The binder covered one flank of a ribosome hibernation promoting factor from Planctomycetota: the exposed face and edge of a beta sheet, a neighbouring loop, and the side of a lysine-rich helix. The target sequence may represent a single domain of the protein.

Target: MSALENITIVARHLEITEAIKNYALQKAQKIKKFFEWILQIQVTLDIDGDNSHRAEMIVSVSRGPAMVAVASNPDMYRSIDLVVDKIEAQLKKHKGKIQTKIVRRKKPSTTETEGLESGAGA

Starting binder, a 122-residue nanobody: QVQLQESGGGLVQAGGSLRLSCAASGTTSRIDFMGWYRQAPGKERELVAGILSSGITIYADSVKGRFTISRDNAKNTVYLQMNSLKPEDTAVYYCAVGVGGFTTDDDAADYWGQGTQVTVSS

Residues are numbered sequentially along each chain, not by an antibody scheme. Every structure and outcome here was computed, with designs judged at their predicted interface, and none was measured. Each trial altered the best design so far, called the parent sequence.

## Trial 1: S54T/D107G

Relative to the parent sequence, S54T/D107G left the predicted association essentially unaltered. In CDR2, Ser54 had hydrogen-bonded to the target's Glu56, whereas threonine only grazed that residue and the target's Arg54. In CDR3, glycine gave up Asp107's faint contact with the target's Lys93. Neither contact appeared essential, and the parent stayed.

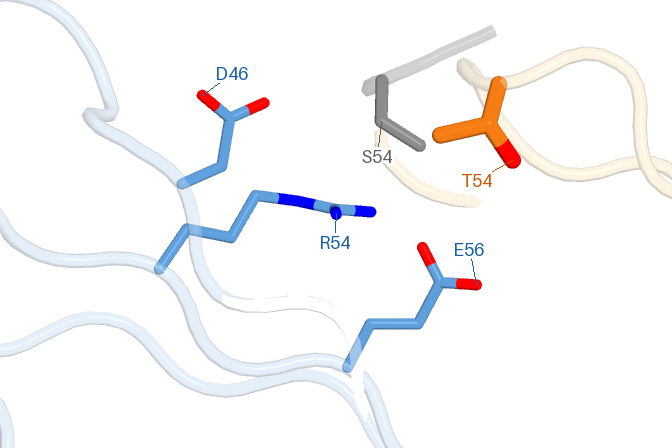
S54T near the target's Asp46, Arg54 and Glu56, with the old side chain gray, the new one orange and target residues blue. Only one of the repeated predictions is pictured each time, with dashes for its possible hydrogen bonds; a bond that most other predictions lack is treated as absent in the text.

## Trial 2: R30Y/L52N

According to the model, R30Y/L52N likely diminished binding severely. Arg30 in CDR1 had formed a salt bridge with the target's Asp48, and Leu52 in CDR2 had rested against the target's Val68. The variant could not be placed reliably, so this trial could not separate the lost charge from the lost hydrophobic side chain. It was discarded.

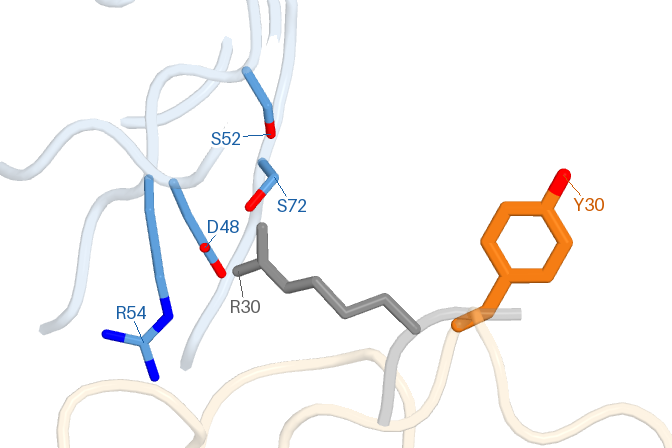
R30Y, laid onto the parent's pose, near the target's Asp48, Ser52, Arg54 and Ser72.

## Trial 3: T103S

The T103S variant was predicted to bind about as strongly as the parent sequence. Thr103 in CDR3 had sat against the target's Ala69 and Lys86, between sheet and helix. Serine kept Lys86, lost Ala69 and hydrogen-bonded to the target's Gln90. Threonine's methyl group seemed dispensable, but the change was not adopted.

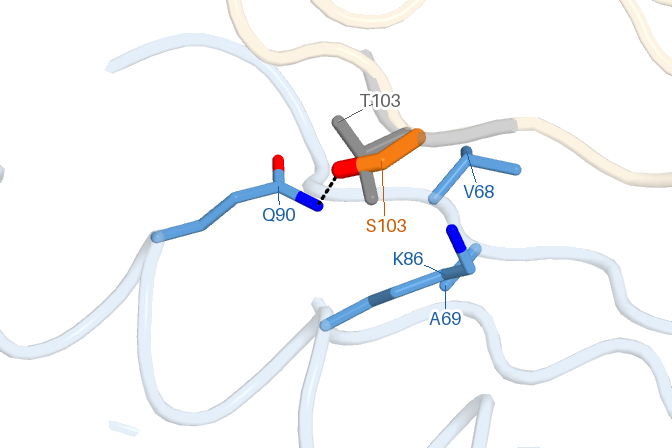
T103S beside the target's Val68, Ala69, Lys86 and Gln90.

## Trial 4: R30G/D106R

With R30G/D106R, the modelled association seemed to deteriorate. Gly30 lost the salt bridge to the target's Asp48. In CDR3, Asp106 had paired with the target's Lys97, and arginine put a positive charge beside that lysine instead. The binder also shifted position. Either change could have contributed, and both were dropped.

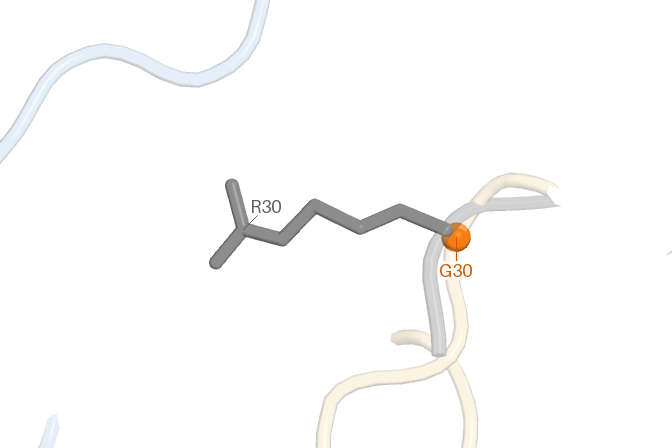
R30G, with the old binder laid onto the new pose and no target residue close enough to draw.

## Trial 5: A108G

A108G was judged highly beneficial for predicted binding and became the parent sequence. Neither alanine nor glycine at this CDR3 position made lasting contact with the target. Elsewhere, Phe102 settled against the target's Val70, while Arg30's salt bridge and Thr104's hydrogen bond to the target's Gln90 disappeared. These contacts do not readily explain the gain; glycine's backbone freedom may have helped the loop fit.

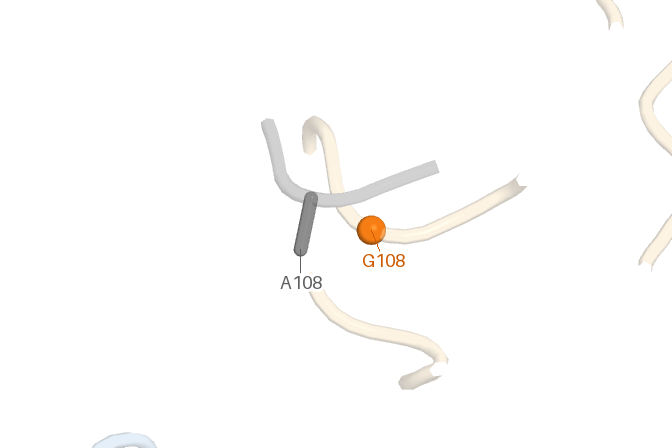
A108G, with no target residue close enough to draw.

## Trial 6: T103Y

When T103Y was introduced, the prediction was impaired binding. Tyrosine kept threonine's contacts with the target's Ala69 and Lys86 but lost one with Gln90. Arg30's salt bridge returned and other contacts formed, yet Phe102 came off the target's Val70 and the binder's Ile58 left the target's Ala66. A site that accepted serine and threonine was probably too tight for a ring. Threonine stayed.

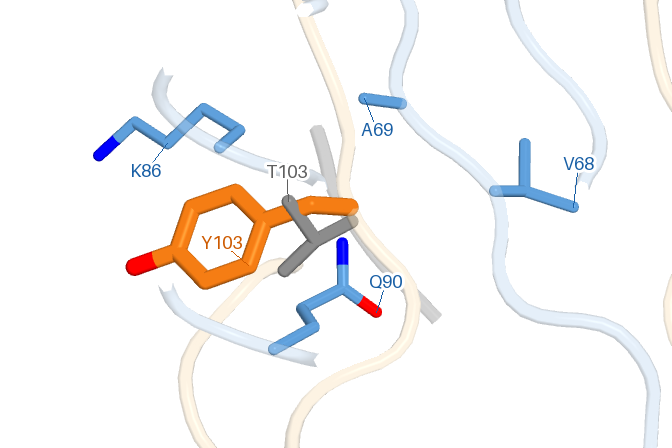
T103Y beside the target's Val68, Ala69, Lys86 and Gln90.

## Trial 7: L52F

Compared with the parent sequence, L52F greatly weakened the predicted association and was rejected. Leu52 had nestled against the target's Ile58 and Val68, a hydrophobic patch on the sheet. With phenylalanine, no dependable binding arrangement emerged. Since both side chains are hydrophobic, size or shape was the likely problem.

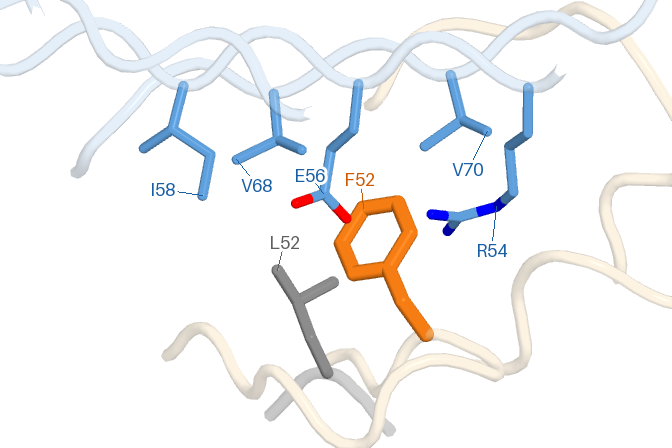
L52F near the target's Arg54, Glu56, Ile58, Val68 and Val70.

## Trial 8: S54R

By the model's account, S54R likely enhanced binding, and it joined the parent sequence. By this stage Ser54 had no persistent target contact. Arginine formed a salt bridge with the target's Glu56, despite also approaching the target's positive Arg12. Its length and charge probably engaged the glutamate better than serine or threonine could.

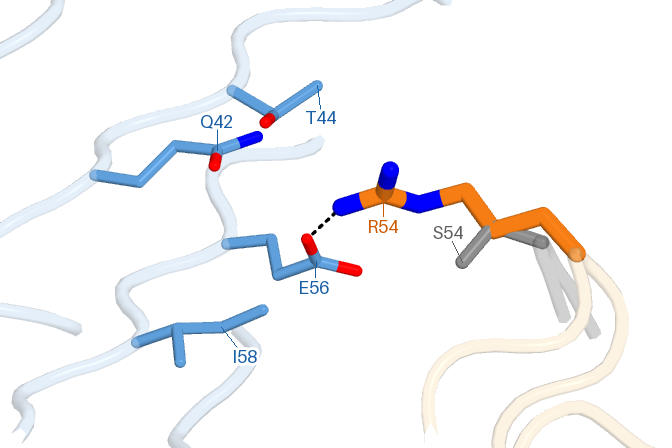
S54R near the target's Gln42, Thr44, Glu56 and Ile58.

## Trial 9: D32P

The D32P variant was expected to bind about as well as the parent sequence. Asp32 in CDR1 had formed a salt bridge with the target's Arg54 while lying near its negative Glu56. Proline merely brushed that arginine. Losing an attraction and a repulsion together may have evened out, and aspartate was retained.

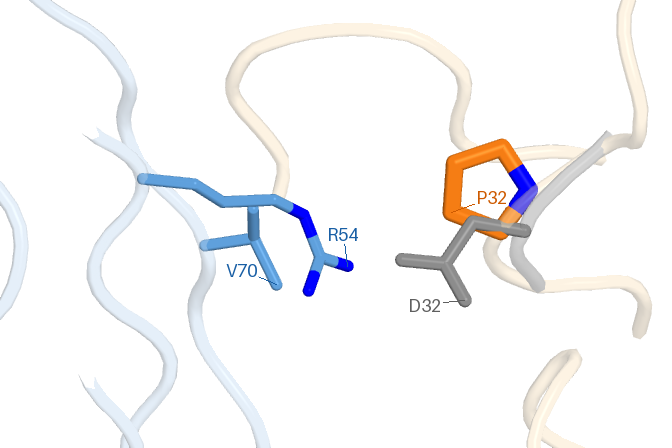
D32P near the target's Arg54 and Val70.

## Trial 10: L52K/D105Y

With L52K/D105Y, the computed association seemed to deteriorate sharply. In this parent, Leu52 had lightly touched the target's Glu56 and Ile58, while Asp105 in CDR3 had leaned on the target's Gln90 and paired with Lys93. The variant had no trustworthy placement and was discarded. A charge beside the hydrophobic patch, the removal of an acid from the helix, or both could have been responsible.

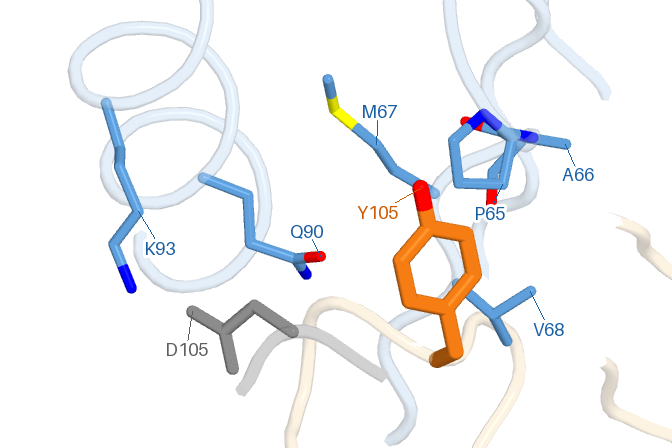
D105Y, laid onto the parent's pose, near the target's Pro65, Met67, Gln90 and Lys93.

## Trial 11: G101T/T103S

The computed verdict on G101T/T103S was beneficial, and both changes were carried forward. Gly101 in CDR3 had only skimmed the target's Val70 and Ala71. Threonine packed against the target's Ala71 and Lys86 and hydrogen-bonded to the backbone of Ser72. Ser103 kept the contacts with Ala69 and Lys86 but not Gln90. Because T103S alone had been neutral, Thr101 was the likelier source of the gain, though that test used an earlier parent.

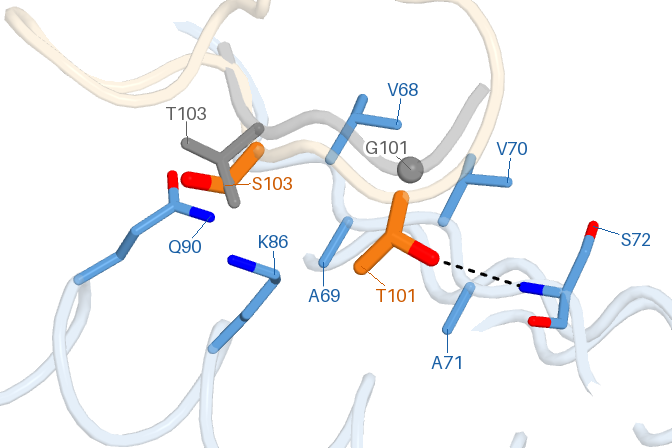
G101T/T103S beside the target's Ala69, Ala71, Ser72, Lys86 and Gln90.

## Trial 12: D105P

Introducing D105P brought a large predicted impairment, so it was rejected. Proline traded aspartate's contacts with the target's Gln90 and Lys93 for packing against Pro65 and Met67. Some new contacts formed nearby, but Asp106 also lost a salt bridge to Lys93, and Thr101 and Thr104 lost hydrogen bonds to the target's backbone. Beyond removing a charge, the rigid proline probably distorted the loop.

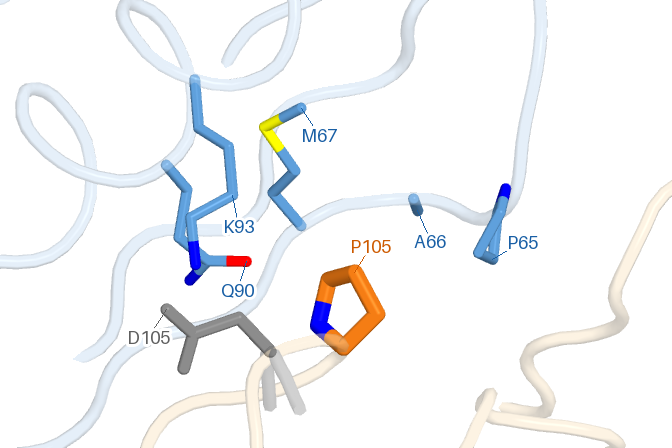
D105P near the target's Pro65, Met67, Gln90 and Lys93.

## Trial 13: R30Y

Against the parent sequence, R30Y made no real difference to the predicted association and was not kept. Arg30 had paired with the target's Asp48 while sitting near the target's like-charged Arg54; tyrosine made no consistent contact. That salt bridge therefore looked expendable, pointing to L52N as the likelier problem in trial 2, although the parent differed.

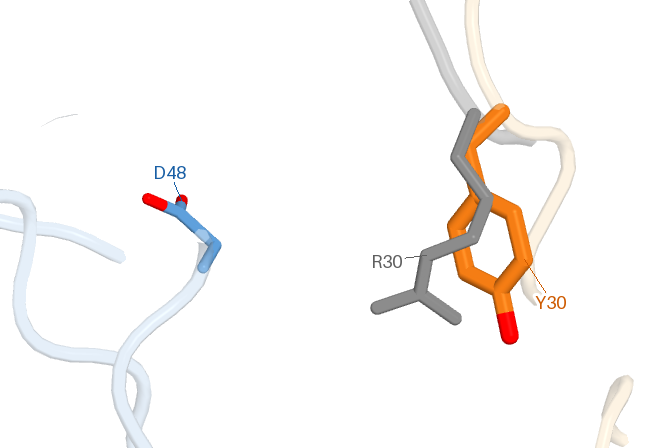
R30Y near the target's Asp48.

## Trial 14: L52V/R54Y

The model suggested that L52V/R54Y likely diminished binding. Val52, like leucine, touched the target's Val68. The binder's Arg54 had hydrogen-bonded to the target's Thr44 and paired with Glu56; tyrosine instead lay against the target's Arg12 and hydrogen-bonded to Asp46. The lost salt bridge was a plausible cause, but the shorter valine may also have mattered. Neither change was kept.

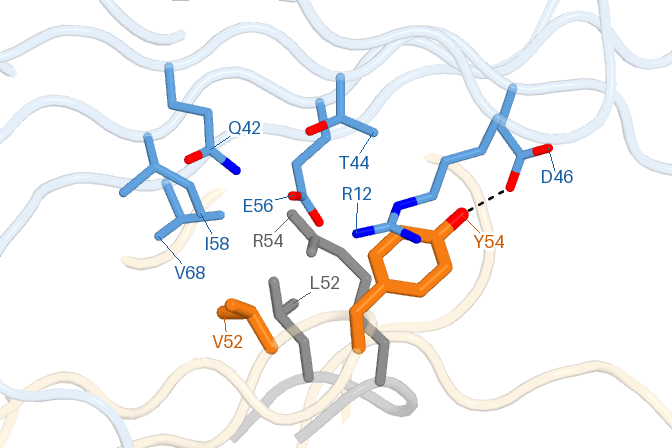
L52V/R54Y near the target's Arg12, Thr44, Asp46, Glu56 and Val68.

## Trial 15: F102Y/S103T

In the prediction, F102Y/S103T bound about as strongly as the parent sequence, which stayed. Tyr102 preserved phenylalanine's backbone hydrogen bond and packing with the target's Val70. Thr103 regained contact with the target's Gln90, while Thr101 lost its bond to the target's Ser72. Both changes were conservative, and the local fit appeared to tolerate them.

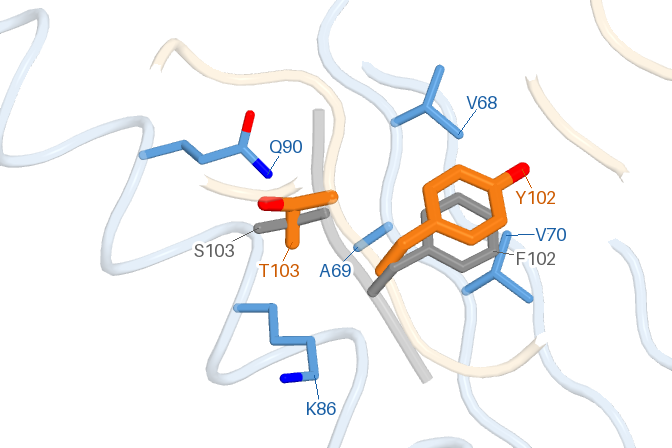
F102Y/S103T beside the target's Val68, Ala69, Val70, Lys86 and Gln90.

## Trial 16: T101W

With T101W, the predicted association seemed to worsen greatly. Tryptophan kept threonine's contacts with the target's Ala71 and Lys86 and reached Leu82, but lacked the hydrogen bond to Ser72. Phe102 slid from the target's Val70 to Val68, and Asp105 lost its salt bridge to Lys93. Despite new contacts elsewhere, the bulky ring probably pushed CDR3 out of place. Threonine stayed.

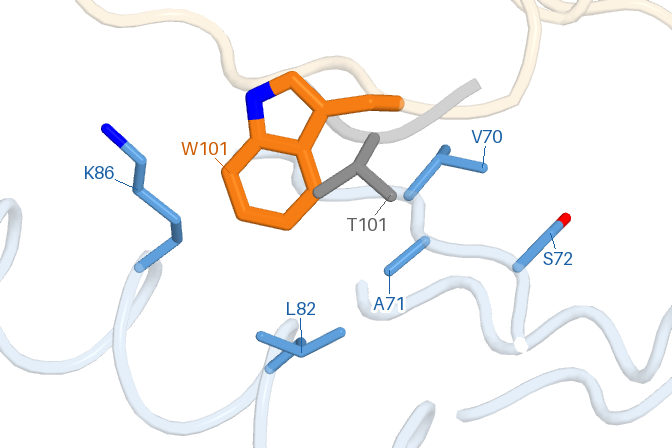
T101W near the target's Val70, Ala71, Ser72, Leu82 and Lys86.

## Trial 17: F102M

F102M was assessed as strongly detrimental to modelled binding and was dropped. Methionine retained both the backbone hydrogen bond and the packing with the target's Val70. Thr104 gained a bond to the target's Gln90, and Thr101 lost its bond to Ser72, a loss tolerated in trial 15. The contacts thus leave the outcome unexplained, though tyrosine's acceptance suggests that an aromatic ring mattered.

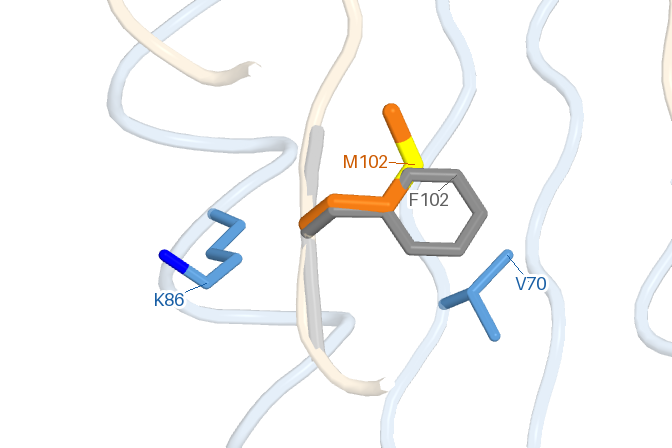
F102M near the target's Val70 and Lys86.

## Trial 18: T104W

Once T104W was introduced, the forecast for binding was a large impairment, and the parent stayed. Tryptophan kept the backbone pairing and packing with the target's Val68 but lost threonine's additional hydrogen bond to that residue's backbone. In CDR2, Ile56 left the target's Ile58, while the binder's own Ile58 met the target's Pro65. The sheet edge probably suited a compact side chain with a hydroxyl group.

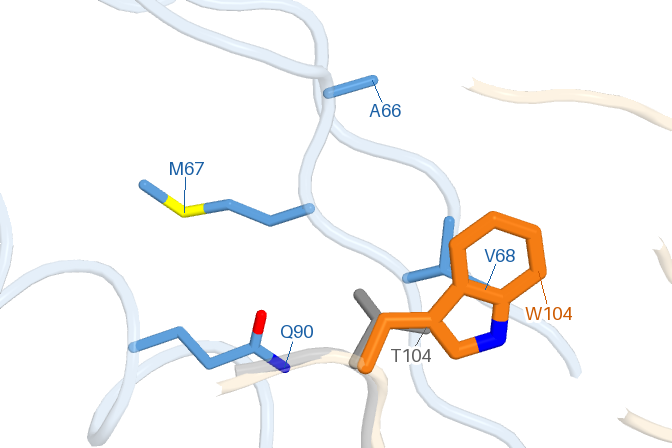
T104W near the target's Ala66, Met67, Val68 and Gln90.

## The resulting design

The best design carried S54R/G101T/T103S/A108G. It was predicted to bind far better than the starting nanobody, with a confidently modelled interface.

Final sequence: QVQLQESGGGLVQAGGSLRLSCAASGTTSRIDFMGWYRQAPGKERELVAGILSRGITIYADSVKGRFTISRDNAKNTVYLQMNSLKPEDTAVYYCAVGVGTFSTDDDGADYWGQGTQVTVSS

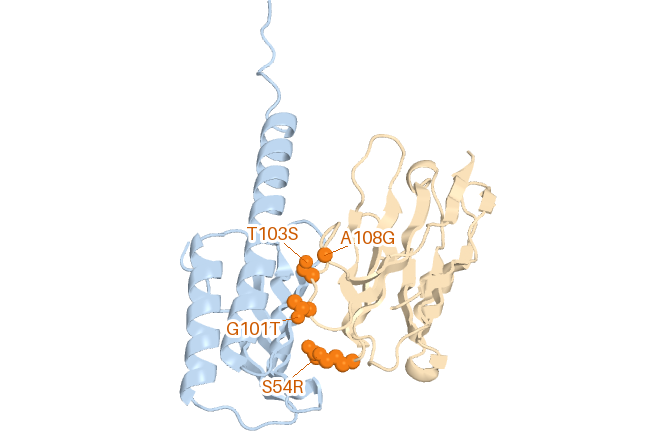
The final complex, with the target pale blue, the binder pale orange and side chains that differ from the start shown as orange spheres.

Against this target, the predictions favor a CDR3 that lies along the sheet edge, with binder positions 102 and 104 pairing through their backbones with the target's Val70 and Val68. They favor an aromatic ring at 102, threonine at 101 and 104, and serine or threonine at 103. Glycine at 108 helped greatly without steady target contact. Just after the paired stretch, aspartates suit the helix's lysines, with the best evidence at position 105, facing the target's Lys93.

On the sheet face, the predictions favor leucine at binder position 52, by the target's hydrophobic Ile58 and Val68, and arginine at 54, reaching the target's Glu56. The CDR1 salt bridges from positions 30 and 32 appeared individually optional. The changes to avoid are large rings at 52, 101, 103 or 104, methionine at 102 and proline at 105. Polar or charged residues at 52 and arginine at 106 also look risky, though they were tested only alongside other changes.